# Designing a minibinder for an AraC family transcriptional regulator

The target is an AraC family transcriptional regulator from Solirubrobacterales, possibly just one domain of it.

Target sequence: MTDFEIRTIAARPAVVSHHATDLAGFARVVDRGFPALYDRLGELRVGPAGPPFIRYLELGDPLRVQLGVPVAAVADDDGQGADVLPGGRAAIARHVGAYDGLEAAGRALHAWVLQRGETPAGSFWESYVTDPGEEPDPARRVTEIVIPLR

Starting binder sequence: EKSPEEYVDIAVEKARERGYTLTDKDREQLLRFFEENGDSAYIVPLIYEDEDGNRQLMRLEIDR

Backbone model:
């Protein structure tokens, strides 16, 4: 029951951190990385402007990801990791349910993209619309999967 | 309460329920995952290559 759509989305400024890790270390990257990002938002005096995300740059060994929090604007950086989620055409799925369903939802979105004659750009991200700490029921979690298109 | 190997056995079963048979490499990586993450992780990541050659990130939710 996951809805798929293609939209033109805006590029979004974000405060990000970059990680390369094996699978055994991935949980620590997430568990430590997001609190560190929110601490950094406080240091920069900016507030979140959307749900946190993980952008998957390479699914391999190592796993290469960006953890990020969208912000309305980033004060000019001095070479730091102020970054922008890419804008443009994207395929989007809203997944409602536990995270163990995300792989199937992402595969279905990817197949749907190909069936429509579109070409994925390479990376993709997951936005964690519901906070697991505020919504403890896995069946009620909402995750948005975004596949940028060429 | 459970040993890392017992958790690996649970993960094997959950993966098979989803149509994926763990390789020996997967089992080694999972054993290390449970040894390193003990009581702090119940979402277990796996990366596999599907029939089209695309890498996928599977997540298995396991009650610790």
């Amino acid at each position: 029951m996951t809805d798929f759509e293609i939209r033109t989305i805006a590029a979004r400024p974000a405060v990000v951190s970059h990680h390369a890790t094996d699978l055994a270390g991935f949980a620590r990257v997430v568990d430590r990385g997001f609190p560190a990002l929110y601490d950094r938002l406080g240091e920069l005096r900016v507030g979140p402007a959307g749900p946190p995300f993980i952008r998957y740059l390479e699914l391999g060994d190592p796993l290469r990801v960006q953890l990020g929090v969208p912000v309305a604007a980033v004060a000019d950086d001095d070479g730091q990791g102020a970054d922008v989620l890419p804008g443009g055409r994207a395929a989007i799925a809203r997944h409602v349910g536990a995270y163990d369903g995300l792989e199937a939802a992402g595969r279905a979105l990817h197949a749907w993209v190909l069936q429509r004659g579109e070409t994925p750009a390479g990376s993709f991200w997951e936005s964690y619309v519901t906070d697991p700490g505020e919504e403890p029921d896995p069946a009620r979690r909402v995750t948005e999967i975004v596949i940028p298109l060429r | 309460e459970k040993s890392p190997e017992e958790y690996v056995d649970i993960a094997v079963e959950k993966a098979r329920e989803r149509g994926y048979t763990l390789t020996d490499k997967d089992r080694e990586q999972l054993l290390r995952f449970f040894e390193e993450n003990g009581d702090s992780a119940y979402i277990v990541p796996l990366i596999y290559e599907d029939e089209d050659g695309n890498r996928q990130l599977m997540r298995l939710e396991i009650d610790r």

Every structure and outcome here is a computer's prediction, and none comes from a laboratory measurement.

## Round 1

Problem: The binder's loop residue Glu36 forms a salt bridge with target Arg28, Ala41 has no lasting contact, and Arg55 packs against target Leu59 and hydrogen-bonds to its backbone. What do E36Y, A41S and R55K do?

Solution: They are predicted to boost binding, and the variant becomes the baseline. Tyr36 lies against target Ala24, Gly25 and Arg28, hydrogen-bonding to the arginine. Lys55 keeps only the packing, and Ser41 makes no lasting contact. The ring's broad contact with the target helix is the likeliest benefit, though it is not tested alone.

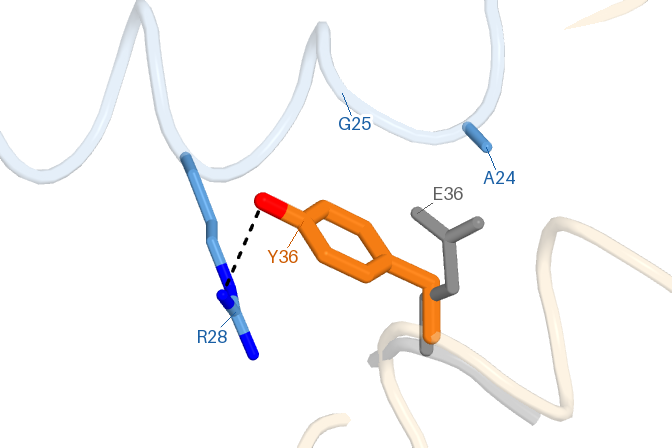
E36Y beside target Ala24, Gly25 and Arg28, with the old side chain gray, the new one orange and target residues blue. Throughout, dashed lines are the polar contacts of just the one model drawn; only those that persist from model to model count as bonds in the text.

## Round 2

Problem: Binder Arg18 bonds to target Asp100 and Glu103. On the binder's strands, Ile47 touches target Leu23, Leu59 and Gly60, while Arg59 rests on Leu102 and pairs with Glu126. How does the design fare with R18L, I47F and R59E?

Solution: It is predicted to bind far worse, with no reliable placement on the target, so the baseline stays. Glu59 would face the like charge of target Glu126, a plausible cause, although the other replacements may contribute.

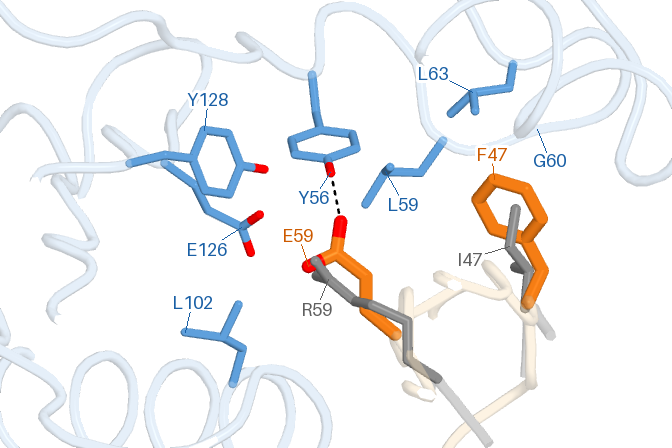
R59E and I47F, with target residues including Leu59, Leu102 and Glu126.

## Round 3

Problem: Gln29, in the binder's second helix, touches target Leu23. Binder Tyr36 packs and hydrogen-bonds around target Arg28, and Asp50 pairs with target Arg107. What follows from Q29T, Y36W and D50N?

Solution: Affinity is expected to fall, and the baseline is kept. Thr29 touches target Leu23 and Ala24. Trp36 covers the same residues as tyrosine but loses the hydrogen bonds, and neutral Asn50 loses the salt bridge. These polar losses may outweigh the added packing.

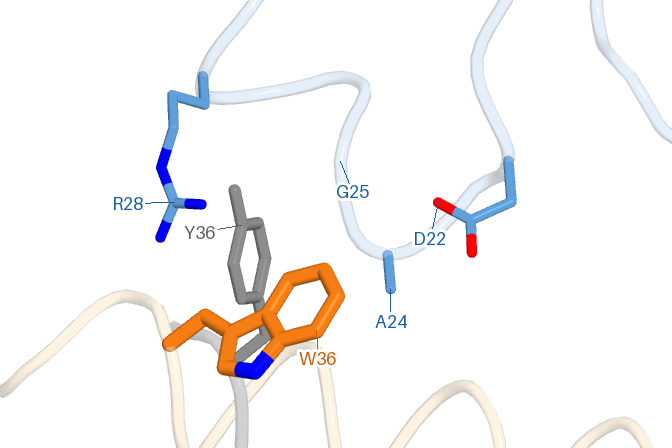
Y36W near target Asp22, Ala24, Gly25 and Arg28.

## Round 4

Problem: Binder Arg18, in the first helix, bonds to the backbone of target Asp100 and pairs with Glu103. Binder Tyr48 packs on and hydrogen-bonds to that same glutamate. What is the effect of R18E and Y48R?

Solution: The pair is predicted to diminish binding and is dropped. Glu18 sits against the like-charged target Asp100, and Arg48 finds no stable partner. Binder Tyr20 and Gln56 pick up contacts with target Glu103, but apparently cannot offset the repulsion and lost bonds.

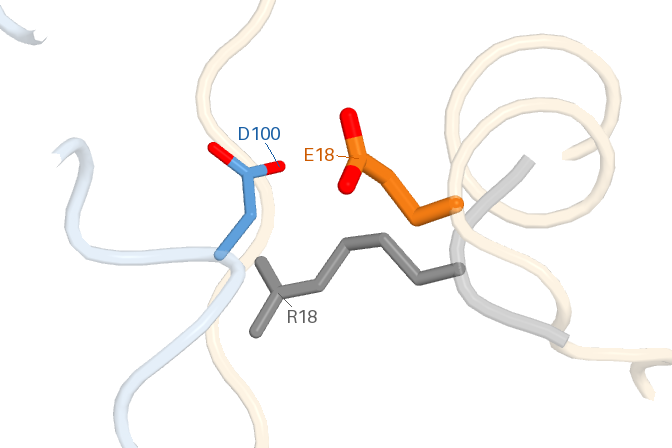
R18E by target Asp100, with the old binder laid onto the new pose.

## Round 5

Problem: Binder Asp26 has no regular partner, and Leu57, on the second strand, packs against target Tyr56. How do D26I and L57F compare with the baseline?

Solution: The variant is inferior by the score, so the baseline stands. Ile26 stays clear of the target, while Phe57 reaches target Phe26, Tyr56, Leu59 and Leu63. Binder Arg59 gains a hydrogen bond to target Tyr128 but leaves Leu102. The ring may disturb its neighbors, or isoleucine may suit the binder's helix surface poorly; the extra contacts do not explain the decline.

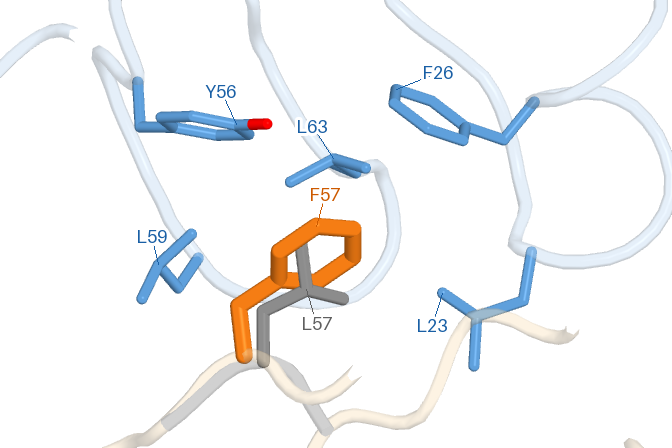
L57F among target Leu23, Phe26, Tyr56, Leu59 and Leu63.

## Round 6

Problem: Binder Ile47 and Lys55 both touch target Leu59, with Ile47 also meeting Leu23 and Gly60. Binder Arg59 contacts target Leu102 and Glu126. What happens with I47K, K55R and R59K?

Solution: Binding is predicted to be much weaker, no dependable pose emerges, and the baseline remains. Lys47 would put a charge against nonpolar surface, and Lys59, though still positive, lacks arginine's reach and broad bonding group. Either could be responsible. Arg55 is less suspect, since the starting design carries it.

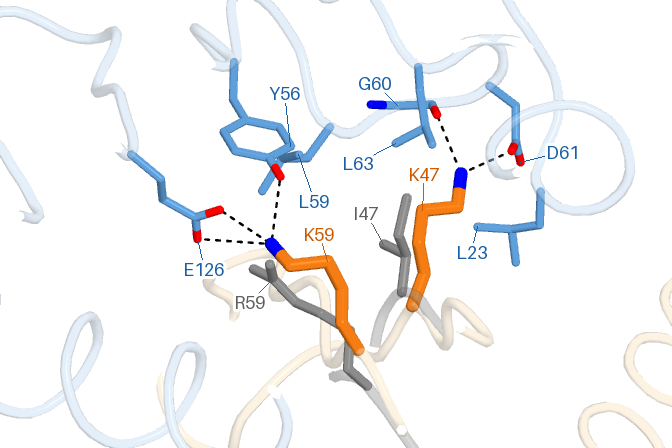
R59K and I47K, with target residues including Leu23, Leu59 and Glu126.

## Round 7

Problem: The binder's Asn37 hydrogen-bonds to the backbone of target Ala24, its Pro45 sits on target Leu23 and Phe26, and its Leu57 touches target Tyr56. Where do N37H, P45D and L57F lead?

Solution: They are expected to reduce affinity sharply, leaving the binder's position uncertain, and are discarded. Phe57 still allows a defined complex in round 5, so suspicion falls mainly on Asp45, which would bury a charge against hydrophobic side chains.

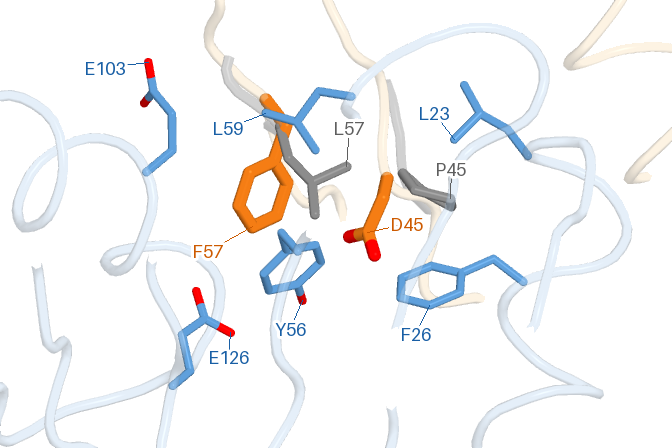
L57F and P45D laid onto the earlier pose, near target Leu23, Phe26, Tyr56 and Leu59.

## Round 8

Problem: Asn54, on the binder's second strand, only grazes target His110. Does N54D make a difference?

Solution: Predicted binding is essentially unchanged, and the baseline keeps Asn54. Asp54 has no persistent contact, which suggests that this position is too peripheral for the new charge to matter.

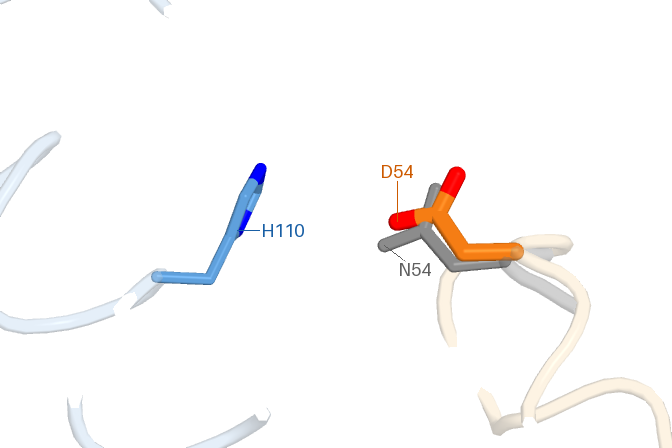
N54D near target His110.

## Round 9

Problem: Binder Glu61, on the second strand, lies close to target Asp100, another negative charge. What does E61G do?

Solution: This variant is predicted to bind more tightly and becomes the baseline. Gly61 just brushes target Tyr99 and Asp100, and the binder shifts. Its Lys25 gains a salt bridge to target Asp61, while its Phe33 and Tyr36 leave target Ala24. The single replacement earns the credit, probably by relieving repulsion, though glycine's small size and flexibility may also help.

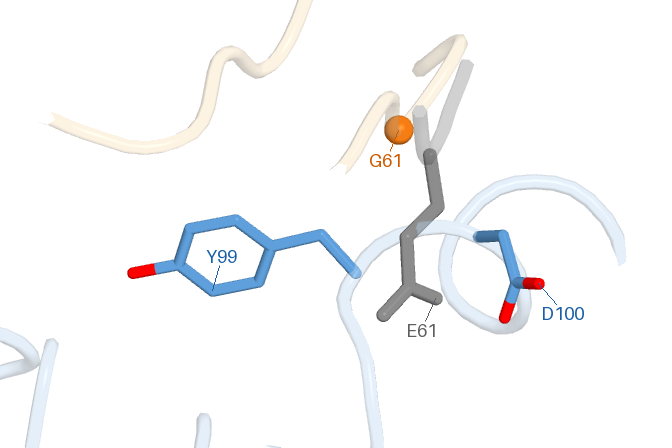
E61G by target Tyr99 and Asp100, with the old binder laid onto the new pose.

## Round 10

Problem: Arg32, in the binder's second helix, now rests against target Ala24. How does R32K fare?

Solution: It is level with the baseline by the score and is not adopted. Lys32 makes the same contact, presumably because either long side chain can lie against a small alanine.

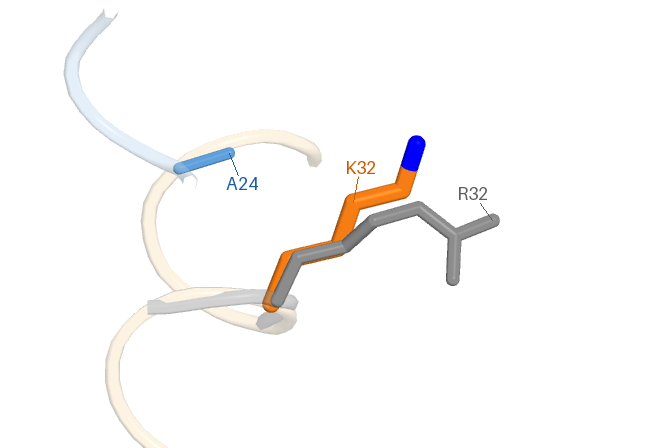
R32K beside target Ala24.

## Round 11

Problem: The binder's strand residues Leu46 and Ile62 make only glancing contact with target Leu23 and Tyr99, respectively. What comes of L46I and I62F?

Solution: Together they are expected to enhance affinity, and both enter the baseline. The new side chains are just as marginal to the interface, so contacts do not account for the gain. Isoleucine's preference for strands might steady the binder's fold.

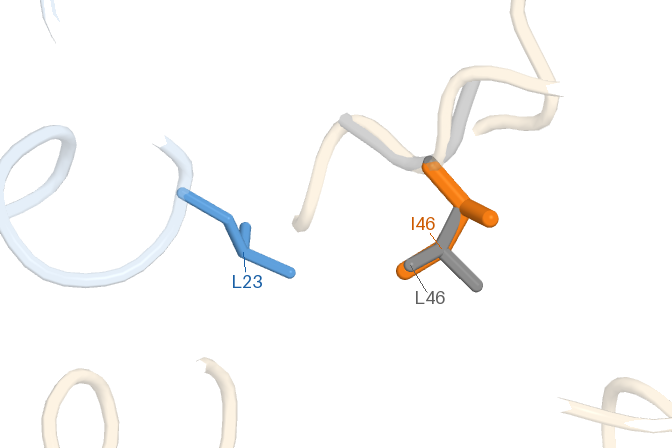
L46I near target Leu23.

## Round 12

Problem: Binder Gln29 now packs on target Asp22, Leu23 and Ala24, hydrogen-bonding to the backbone of the last two. Binder Arg18 pairs with target Glu103 near Arg107, and Leu57 touches target Tyr56 and Phe124. What do R18H, Q29F and L57E bring?

Solution: The design is predicted to bind far more weakly and has no trustworthy pose, so the baseline holds. Phenylalanine cannot supply glutamine's side-chain hydrogen bonds, Glu57 would press a charge against aromatic rings, and His18 probably loses the salt bridge. Their shares cannot be separated.

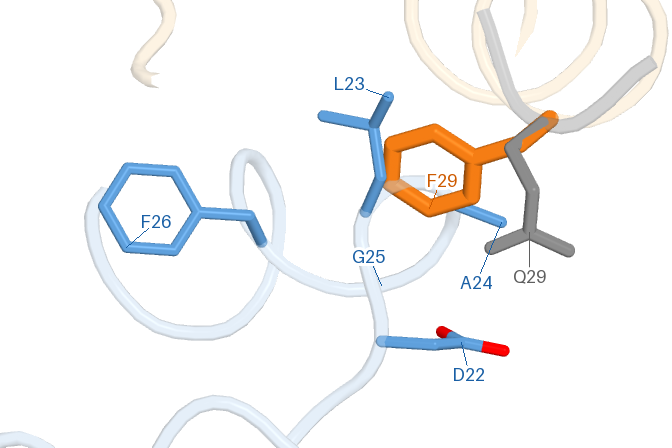
Q29F laid onto the earlier pose, beside target Asp22 through Phe26.

## Round 13

Problem: Binder Gln29 bonds to the backbone of target Leu23 and Ala24. Binder Tyr36 covers target Ala27, Arg28 and Asp31, hydrogen-bonding to the last, and Gly61 skims target Tyr99 and Asp100. How do Q29D, Y36V and G61E perform?

Solution: They are predicted to diminish binding and are set aside. The pose moves, Asp29 scarcely reaches target Leu23, and Val36 touches only Ala24. Glu61 bonds to target Tyr99 and Arg141 but again sits near Asp100. Renewed repulsion would fit round 9, although the contacts lost at binder positions 29 and 36 could matter as much.

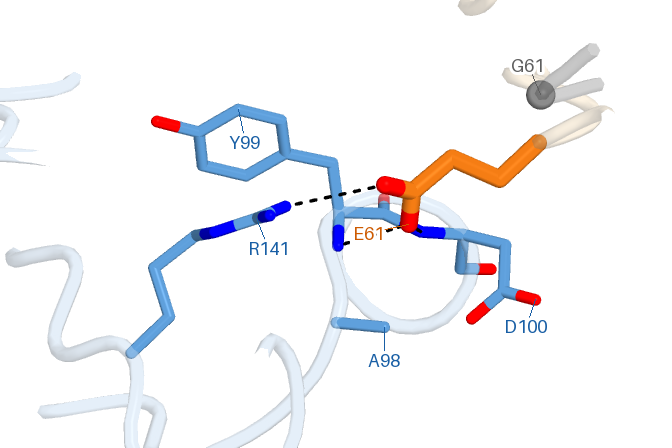
G61E by target Ala98, Tyr99, Asp100 and Arg141, with the old binder laid onto the new pose.

## Round 14

Problem: Binder Arg32 touches target Ala24, and Tyr48 no longer has a consistent partner. What is the result of R32K with Y48L?

Solution: Expected affinity stays about the same, as does the baseline. Lys32 keeps the alanine contact and Leu48 makes no lasting one. Elsewhere, binder Arg18 trades packing on target Glu103 for Arg107. Both replaced positions seem tolerant in this pose.

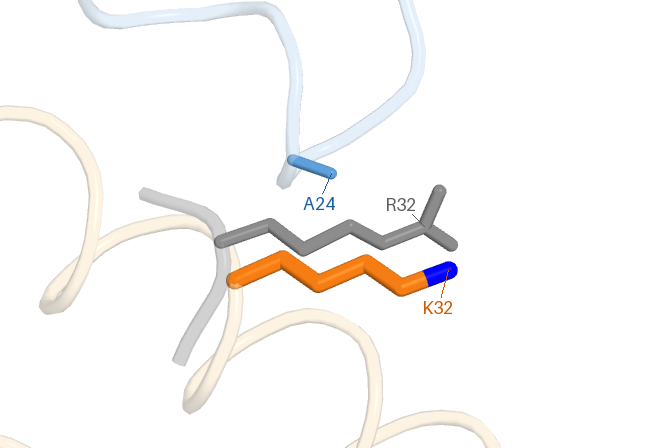
R32K next to target Ala24.

## Round 15

Problem: Binder Arg18 pairs with target Glu103 but also lies near the positive Arg107. Binder Tyr48 is without a partner, and Phe62 grazes target Tyr99. What do R18L, Y48L and F62I achieve?

Solution: The variant is superior by the score and becomes the baseline. Leu18 packs on target Arg107, while positions 48 and 62 remain marginal. Binder Tyr42 gains a hydrogen bond to target Asp31, and Pro45 reaches target Tyr56.

Y48L makes little difference in round 14, so swapping repulsion for packing at position 18 is a reasonable, if unisolated, explanation. The trouble in round 2 then probably lies with its other replacements or the earlier pose.

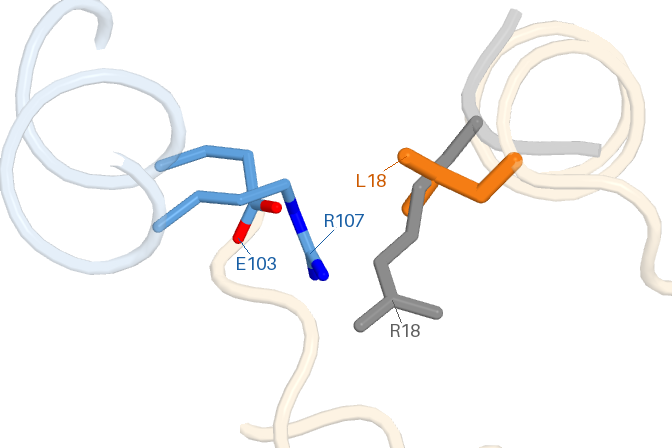
R18L by target Glu103 and Arg107, with the old binder laid onto the new pose.

## Round 16

Problem: Binder Met58 touches target Glu103, and Arg59 contacts target Leu102 and Glu103 while pairing with Glu126. Near the binder's end, Asp63 packs on target Ala98, Tyr99 and Pro138, bonds to the Tyr99 and Asp100 backbone, and pairs with Arg141. What about M58V, R59F and D63E?

Solution: Predicted binding is far worse, with no convincing arrangement of the complex, and the baseline is retained. Phe59 cannot form the salt bridge, and the longer Glu63 may misfit aspartate's network. Every replacement of binder Arg59 accompanies a large drop, though always alongside other changes.

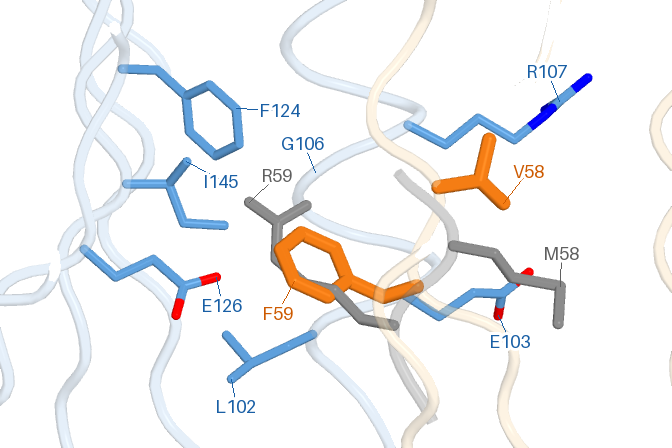
R59F and M58V, with target residues including Leu102, Glu103 and Glu126.

## Round 17

Problem: Binder Leu18 rests on target Arg107, Gln29 bonds to the backbone of target Leu23 and Ala24, and Tyr42 packs on target Ala27 and Asp31, hydrogen-bonding to the latter. How do L18I, Q29L and Y42L fare?

Solution: A large loss of affinity is expected, so none is kept. Ile18 preserves its contact, but Leu29 touches only target Leu23, and Leu42 barely reaches Ala27 and Tyr99. Both of these leucines lack hydrogen-bonding side chains, which likely loosens the hold on this stretch of the target.

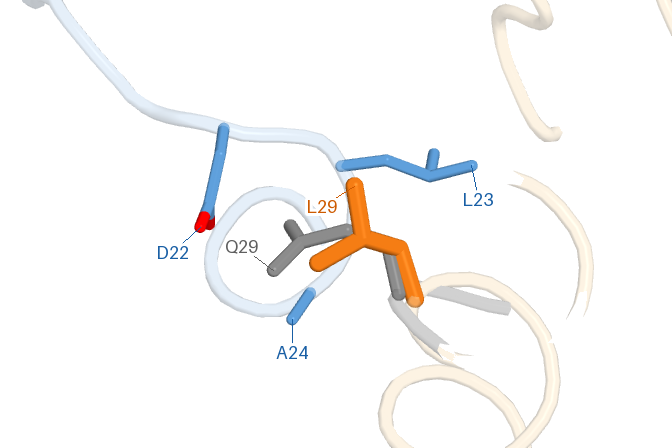
Q29L beside target Asp22, Leu23 and Ala24.

## The resulting design

The best design comes from round 15 and carries R18L, E36Y, A41S, L46I, Y48L, R55K and E61G. It is predicted to bind far better than the starting binder, with a confidently modelled interface.

Final sequence: EKSPEEYVDIAVEKARELGYTLTDKDREQLLRFFEYNGDSSYIVPIILEDEDGNKQLMRLGIDR

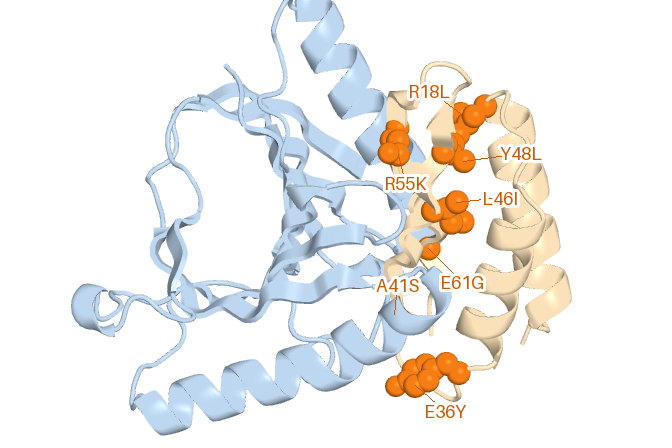
The final complex, with the target pale blue, the binder pale orange and side chains that differ from the start as orange spheres.

## What the target wants

Along target Asp22 to Asp31, the predictions favor side chains that both pack and hydrogen-bond: binder Gln29 against the backbone, and Tyr36 and Tyr42 against Asp31. The target's hydrophobic surface, including Leu23, Phe26, Tyr56, Leu59, Tyr99 and Phe124, suits the binder's nonpolar Ile43, Pro45, Ile47 and Leu57.

Charges are favored where they have partners, notably binder Arg59 with target Glu126, and Asp63 with target Arg141 despite the nearby Asp100. Glycine is preferred to glutamate at binder position 61, and leucine at 18 appears to suit target Arg107. Binder positions 32, 48 and 54 tolerate some change.

The predictions argue against replacing binder Arg59, putting charges at 45, 47 or 57, enlarging 47 or 57 to a ring, placing acids at 18 or 61, and removing the hydrogen bonds at 29, 36 or 42. Most of these lessons come from combined replacements, so they are less certain than the preference for Gly61, which is tested alone.